Substitutions in a minibinder against a polyhydroxyalkanoate synthesis regulator

An isoleucine near the C-terminus of the target lay nestled among leucine, valine and arginine side chains of the starting binder. The target was a polyhydroxyalkanoate synthesis regulator, or possibly one domain of it, from unclassified Candidatus Methanoperedenaceae, and the binder was an 85-residue helical miniprotein. All structures were predicted and every effect came from comparing those models, so nothing here was measured.

Target sequence: MSEMSENLRKMGLFSIGVISLTKEKVEELSKEMIKRGEITQEEGRKFVQDILKEKERQVKDIEKQVNEKVNDFIKKSGVVTKKDIQALEKKIDELEKKLS

Starting binder sequence: SEEEARRELRGYTFAELVQAGALILVRARLPPDAEERDRLKGKVRAAIEVARERARSPRTSPEQREALEGFAEVLEEALERLERQ

In silico complex, binder last:
Amino acid sequence: MSEMSENLRKMGLFSIGVISLTKEKVEELSKEMIKRGEITQEEGRKFVQDILKEKERQVKDIEKQVNEKVNDFIKKSGVVTKKDIQALEKKIDELEKKLS
Amino acid sequence: SEEEARRELRGYTFAELVQAGALILVRARLPPDAEERDRLKGKVRAAIEVARERARSPRTSPEQREALEGFAEVLEEALERLERQ
């Protein structure tokens, strides 16, 4: 069980995927936990940094998979069609849901 | 800036434009903070403008034109989501 998972549990965020969080939201939640005395200010800053770092890692993974799919479209036909654009949008939705 | 993004995108081939636009789309759906959200609005607007501009070119095939128009529609939806945030 990771330190990040433990902190998410403390904040009641265990079921929320990291990909859905913004810096502002995580900072807001961290400040509330500090106010309640549940974590120190230093723990809160580290938590925010860890969450954003993990989100960036997940976003980069999505970008890599999306780029690969675009390359596949180009390889198959030499062009990208409207159907391919629609499939790309669906793929992004799938990846986002899988990680949330 | 939005102007810089337009200038860069105008220099892209069709494939490069689609690739760049797809990555802009991913970031626009998953922005990390308010500052990047605002910056992404400019990039999305630039991508929409260049895609539509390219779709009107006589050098663009009918199939490519249809794809560019579809891409612009998807990017407009993403822009609306950013503006609601």

The first candidate was L30A+E77I. The binder's L30, in the loop after helix 2, rested against target I19, V59 and E96, while its E77, on helix 4, sat near the like charge of target E89. The predicted effect on binding was a large reduction from the starting design, which was kept. No reliable pose emerged. Shortening a leucine that joined distant parts of the target sequence may have removed an anchor, but E77I could also have contributed.

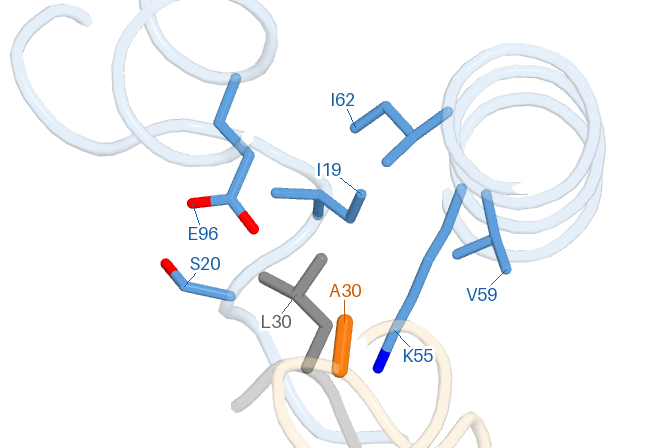
L30A beside target I19, V59 and E96, with the old side chain gray, the new one orange and target residues blue. Only one of the repeated predictions is pictured each time, with dashes for its possible hydrogen bonds; a bond that most other predictions lack is treated as absent in the text.

A34N changed a helix 3 residue of the binder whose backbone made a hydrogen bond to target E24. After A34N, the binder was predicted to bind much as before, and the starting design stayed. The asparagine kept that bond and added some packing on E24. A backbone interaction needs no particular side chain, which probably explained the tolerance.

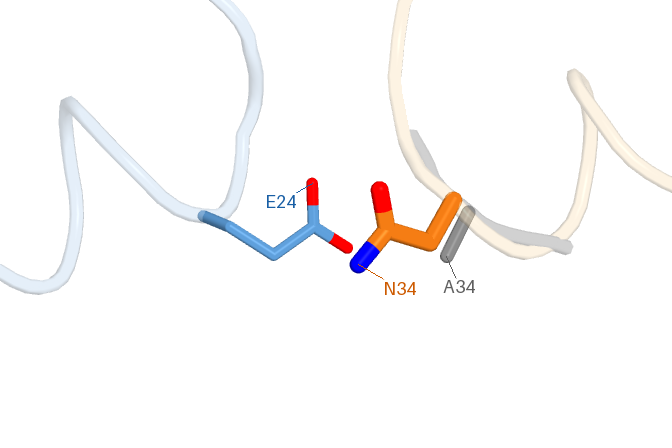
A34N beside target E24.

G70E placed a side chain on binder helix 4, where glycine had only grazed target K82 and I85. In the G70E variant, predicted recognition of the target was much better, and it became the best design so far. The glutamate packed against target K82, I85 and Q86, despite lying near the like charge of E89. It probably filled an empty stretch of interface, and replacing glycine may also have steadied the helix.

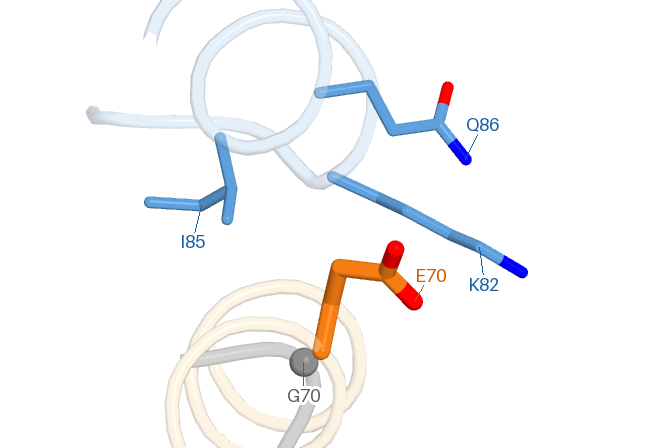
G70E with target K82, I85 and Q86.

A15N+A67D replaced two binder alanines: A15 on helix 2, against target I74, and A67 on helix 4, against target T81. With this pair, the binder was expected to bind about as tightly, and neither substitution was kept. N15 still touched target I74 and hydrogen-bonded to the backbone of G78 and V80. D67 packed on target T81 and K82 and bonded to the K82 backbone. Binder E66 gained a salt bridge with target K82, but binder F71 left target I85. The polar gains may have been offset by lost packing and the cost of shedding water.

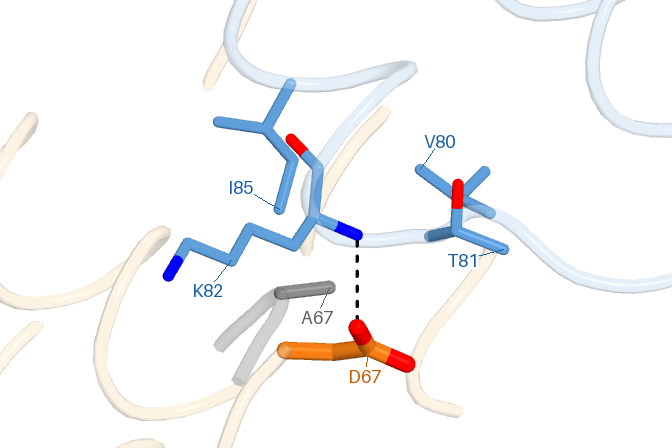
A67D with target V80, T81, K82 and I85.

A22I+R29E altered binder helix 2. A22 lightly touched target V66, V70 and L88, while R29 packed on target I92 and E96 and formed salt bridges with D93 and E96. Relative to the best design so far, the modelled effect was to reduce binding sharply, and the pair was dropped. The complex had no dependable pose. A glutamate facing acidic residues would be repelled, and isoleucine may have crowded position 22, but the two effects were not separated.

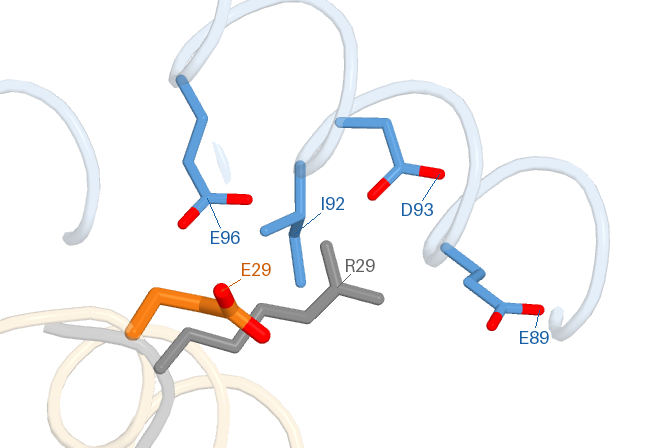
R29E, laid onto the earlier design's pose, with target E89, I92, D93 and E96.

R27Y replaced a helix 2 arginine of the binder that made salt bridges with target E56 and E63 and packed on V59. After R27Y, the binder was predicted to bind more loosely, so the arginine stayed. Tyrosine touched target V59 and E63 and hydrogen-bonded to E63, but the salt bridges were gone. A neutral hydroxyl was apparently a poor exchange for a positive charge between glutamates.

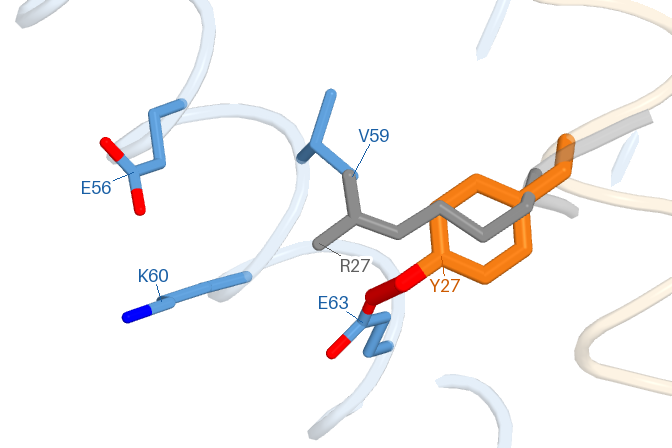
R27Y with target E56, V59, K60 and E63.

D33S+V74I changed the binder's loop residue D33, which touched target K23 near the like charge of E24, and its helix 4 residue V74, which packed on target E89. In this variant, computed recognition was better, and it became the best design so far, carrying G70E with it. S33 hardly reached the target, while binder I74 kept the contact with E89. Binder E35 gained a salt bridge with target K23, and binder L23 and P31 picked up target N67 and T22, respectively, although binder R29 left target I92. Relief of repulsion and fuller packing were both plausible, and neither substitution could be credited alone.

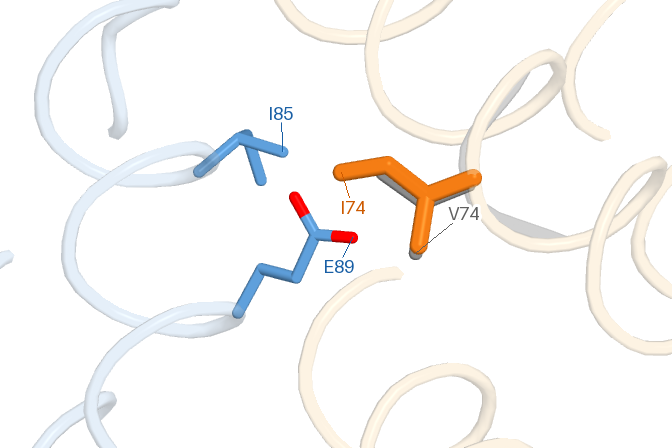
V74I with target I85 and E89.

In A22L+D38E, the binder's A22 had been just within reach of target V66, L88 and I92, and its D38, on helix 3, had no consistent target contact. With this pair, the binder was expected to bind far less tightly, and it was set aside. L22 packed on target L88, while E38 stayed clear. Binder V18 lost target V70, binder L25 lost target I92, and binder Q19 moved its hydrogen bond from target N71 to N67. The shifts suggested that leucine had displaced helix 2.

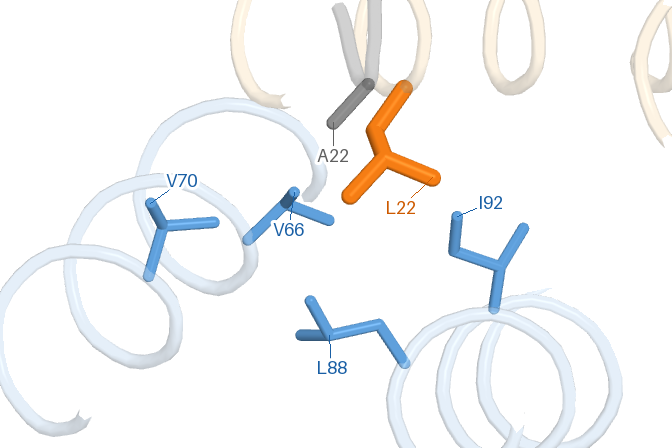
A22L, from the pair with D38E, among target V66, V70, L88 and I92.

A22L was then tried alone, at the same binder alanine facing target V66, L88 and I92. Its predicted effect was a large loss of binding, and it was not kept. The leucine reached target V66 and L88, but binder V18 lost target V70 and binder V26 lost target V66. The substitution was thus costly by itself, probably because it gained contact at its neighbors' expense.

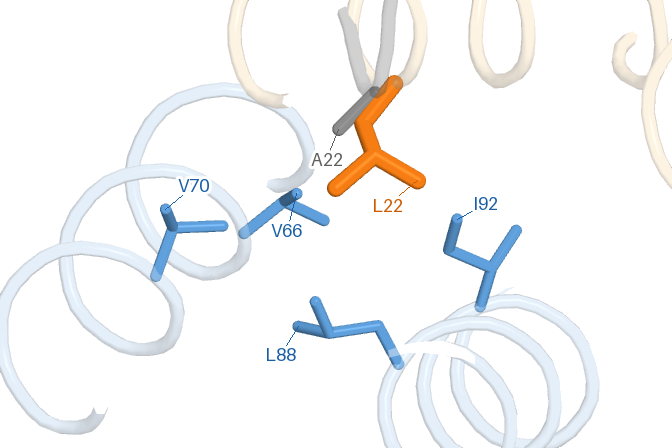
A22L alone among target V66, V70, L88 and I92.

A15D+A22L combined that substitution with a change to the binder alanine lying on target I74. After both, the binder was predicted to bind much more loosely, and the best design so far stood. D15 still touched target I74 and L22 touched target L88, while binder V18 again lost target V70 and binder E35 lost its salt bridge to target K23. Leucine alone could have accounted for the decline, so little was learned about aspartate.

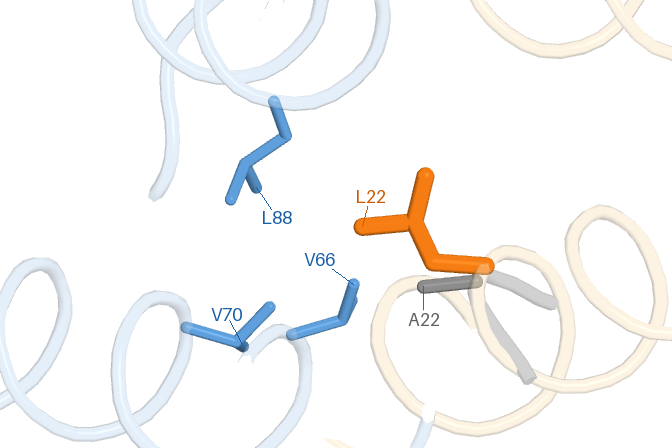
A22L, from the pair with A15D, beside target V66, V70 and L88.

A22L+E77R changed the same lightly engaged alanine together with the binder glutamate near target E89. In this variant, modelled recognition was essentially intact, which did not displace the best design so far. R77 formed a salt bridge with target E89. L22 packed on target V66 and L88, and binder V18 and V26 lost the same contacts as with A22L alone. Turning repulsion into attraction apparently compensated for the leucine without repairing the packing around it.

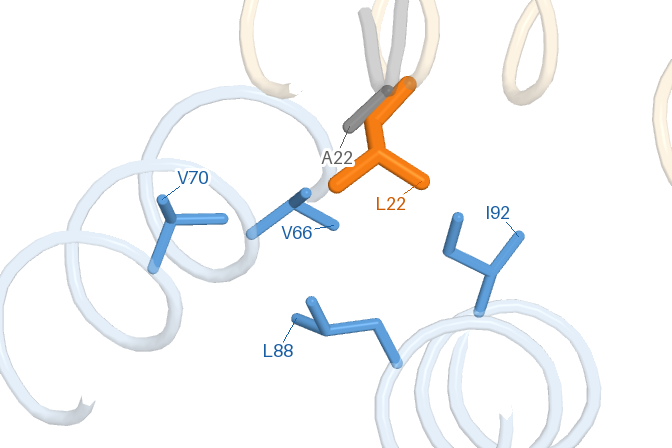
A22L, from the pair with E77R, among target V66, V70, L88 and I92.

Q19W+E35L removed two polar binder residues. Q19, on helix 2, packed on target V70 and hydrogen-bonded to N71, and E35, on helix 3, paired with target K23. With this pair, the binder was expected to bind much less tightly, and both were discarded. The model gave no trustworthy placement. Tryptophan may have been too bulky, and leucine could not keep the salt bridge, but the share of each was unknown.

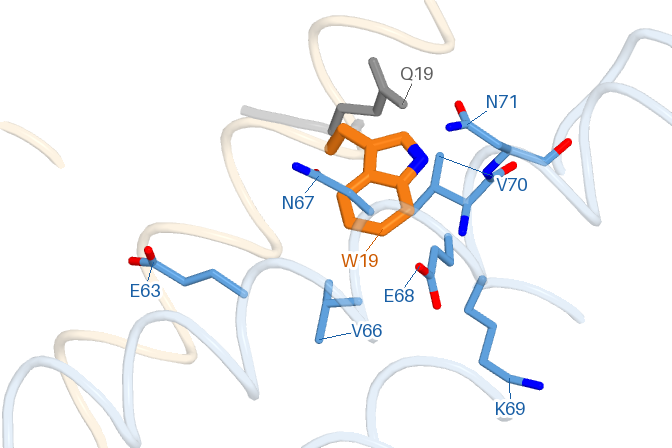
Q19W, laid onto the earlier design's pose, near target V66, N67, V70 and N71.

V26L enlarged a helix 2 residue of the binder that sat against target I62, V66 and I92. The computed effect was to reduce binding, and valine was retained. Leucine kept target I62 and touched E63, but lost V66 and I92. Binder L30 also left target E96, and the salt bridge from binder E35 to target K23 disappeared, despite some new packing along helix 2. The compact valine seemed to fit this hydrophobic patch better.

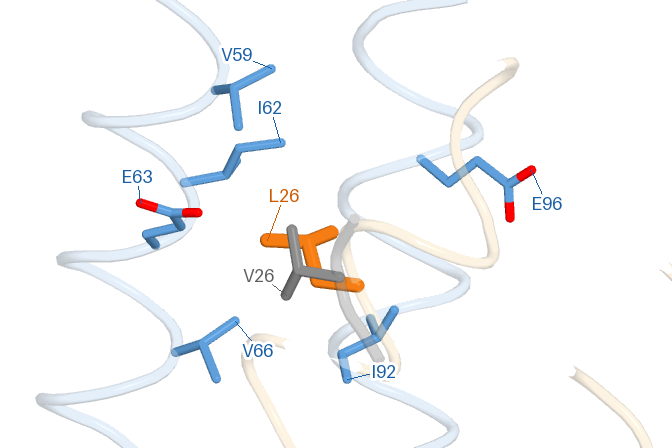
V26L with target I62, E63, V66 and I92.

T13S altered a binder loop residue that made no lasting contact with the target. After T13S, the binder was predicted to bind about as before, and the substitution was not adopted. Serine also stayed off the interface, as might be expected of a conservative change there.

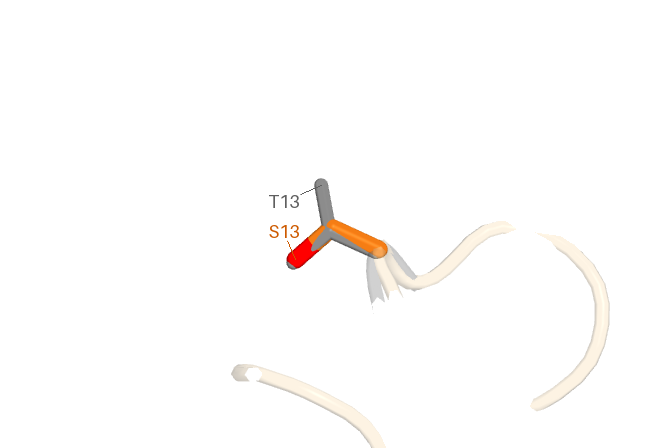
T13S, with no target residue close enough to be drawn.

S61T+E77R changed the binder's S61, a loop residue without steady target contact, and its E77, near target E89. In this variant, predicted recognition was about the same, and neither was carried forward. T61 stayed away from the target, R77 again formed a salt bridge with target E89, and binder R29 regained target I92. The contacts did not explain why arginine helped alongside A22L yet gave no net gain here.

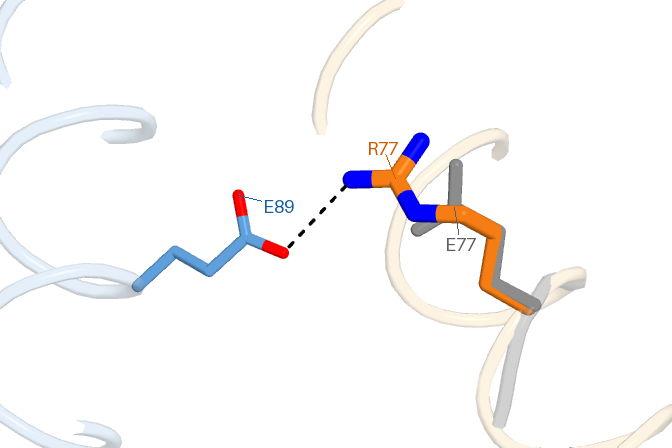
E77R beside target E89.

L23G+E77D shortened the binder's L23, which lay on target E63 and N67 from helix 2, and its E77, near target E89. With this pair, the binder was expected to bind less tightly, and it was dropped. G23 only brushed target E63, while D77 still faced the like charge. Lost packing and a more flexible helix were the likelier causes, although L23G was not tested alone.

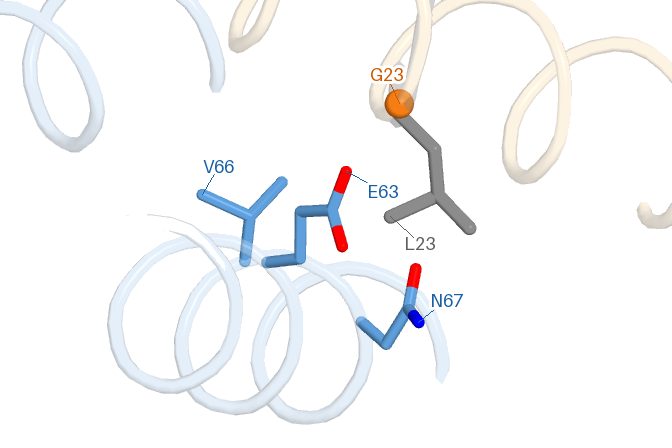
L23G with target E63, V66 and N67.

E63K reversed the charge of the binder's own E63, which packed on target T81 from helix 4. Its predicted effect was to reduce binding greatly, so the glutamate stayed. Lysine made only glancing contact with target V79, V80 and T81, and binder R29 lost a salt bridge with target E89. A positive charge may have been unwelcome near the lysines following target T81, though the contacts did not fully explain so large a drop.

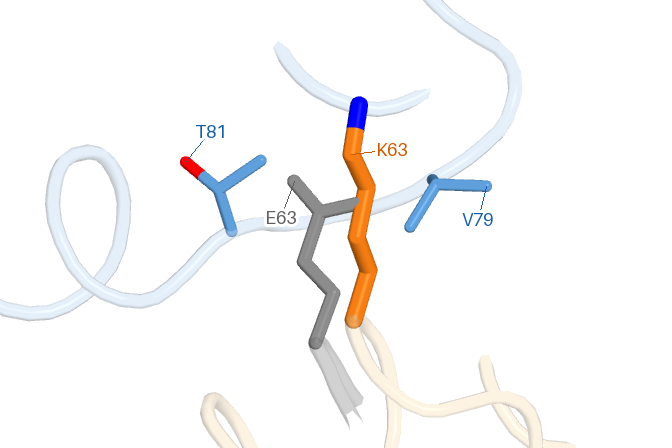
E63K with target V79 and T81.

The best design overall was D33S+G70E+V74I. It was predicted to bind far better than the starting design, with a confidently modelled interface.

Final binder sequence: SEEEARRELRGYTFAELVQAGALILVRARLPPSAEERDRLKGKVRAAIEVARERARSPRTSPEQREALEEFAEILEEALERLERQ

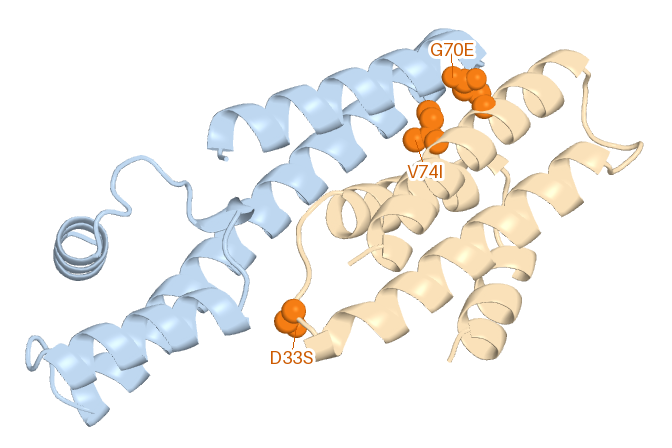
The final complex, with the target pale blue, the binder pale orange and the side chains that differ from the start shown as orange spheres.

The predictions favored a binder whose helix 2 fitted closely against the target's hydrophobic surface: a small alanine at 22 facing target V66, L88 and I92, valine at 26 against target I62, V66 and I92, and arginine at 27 between target E56 and E63. They also supported keeping binder Q19, L23, R29, L30 and E35, although those were changed only in pairs. On helix 4 they favored a side chain such as glutamate at 70, reaching target K82, I85 and Q86, and glutamate over lysine at 63. Serine at 33 and isoleucine at 74 were favored together, while arginine at 77 helped only alongside A22L. The models argued against extra bulk at binder positions 22 and 26, against removing the positive charges that faced the target's acidic patches, and against judging a substitution by its own new contacts without checking what its neighbors lost.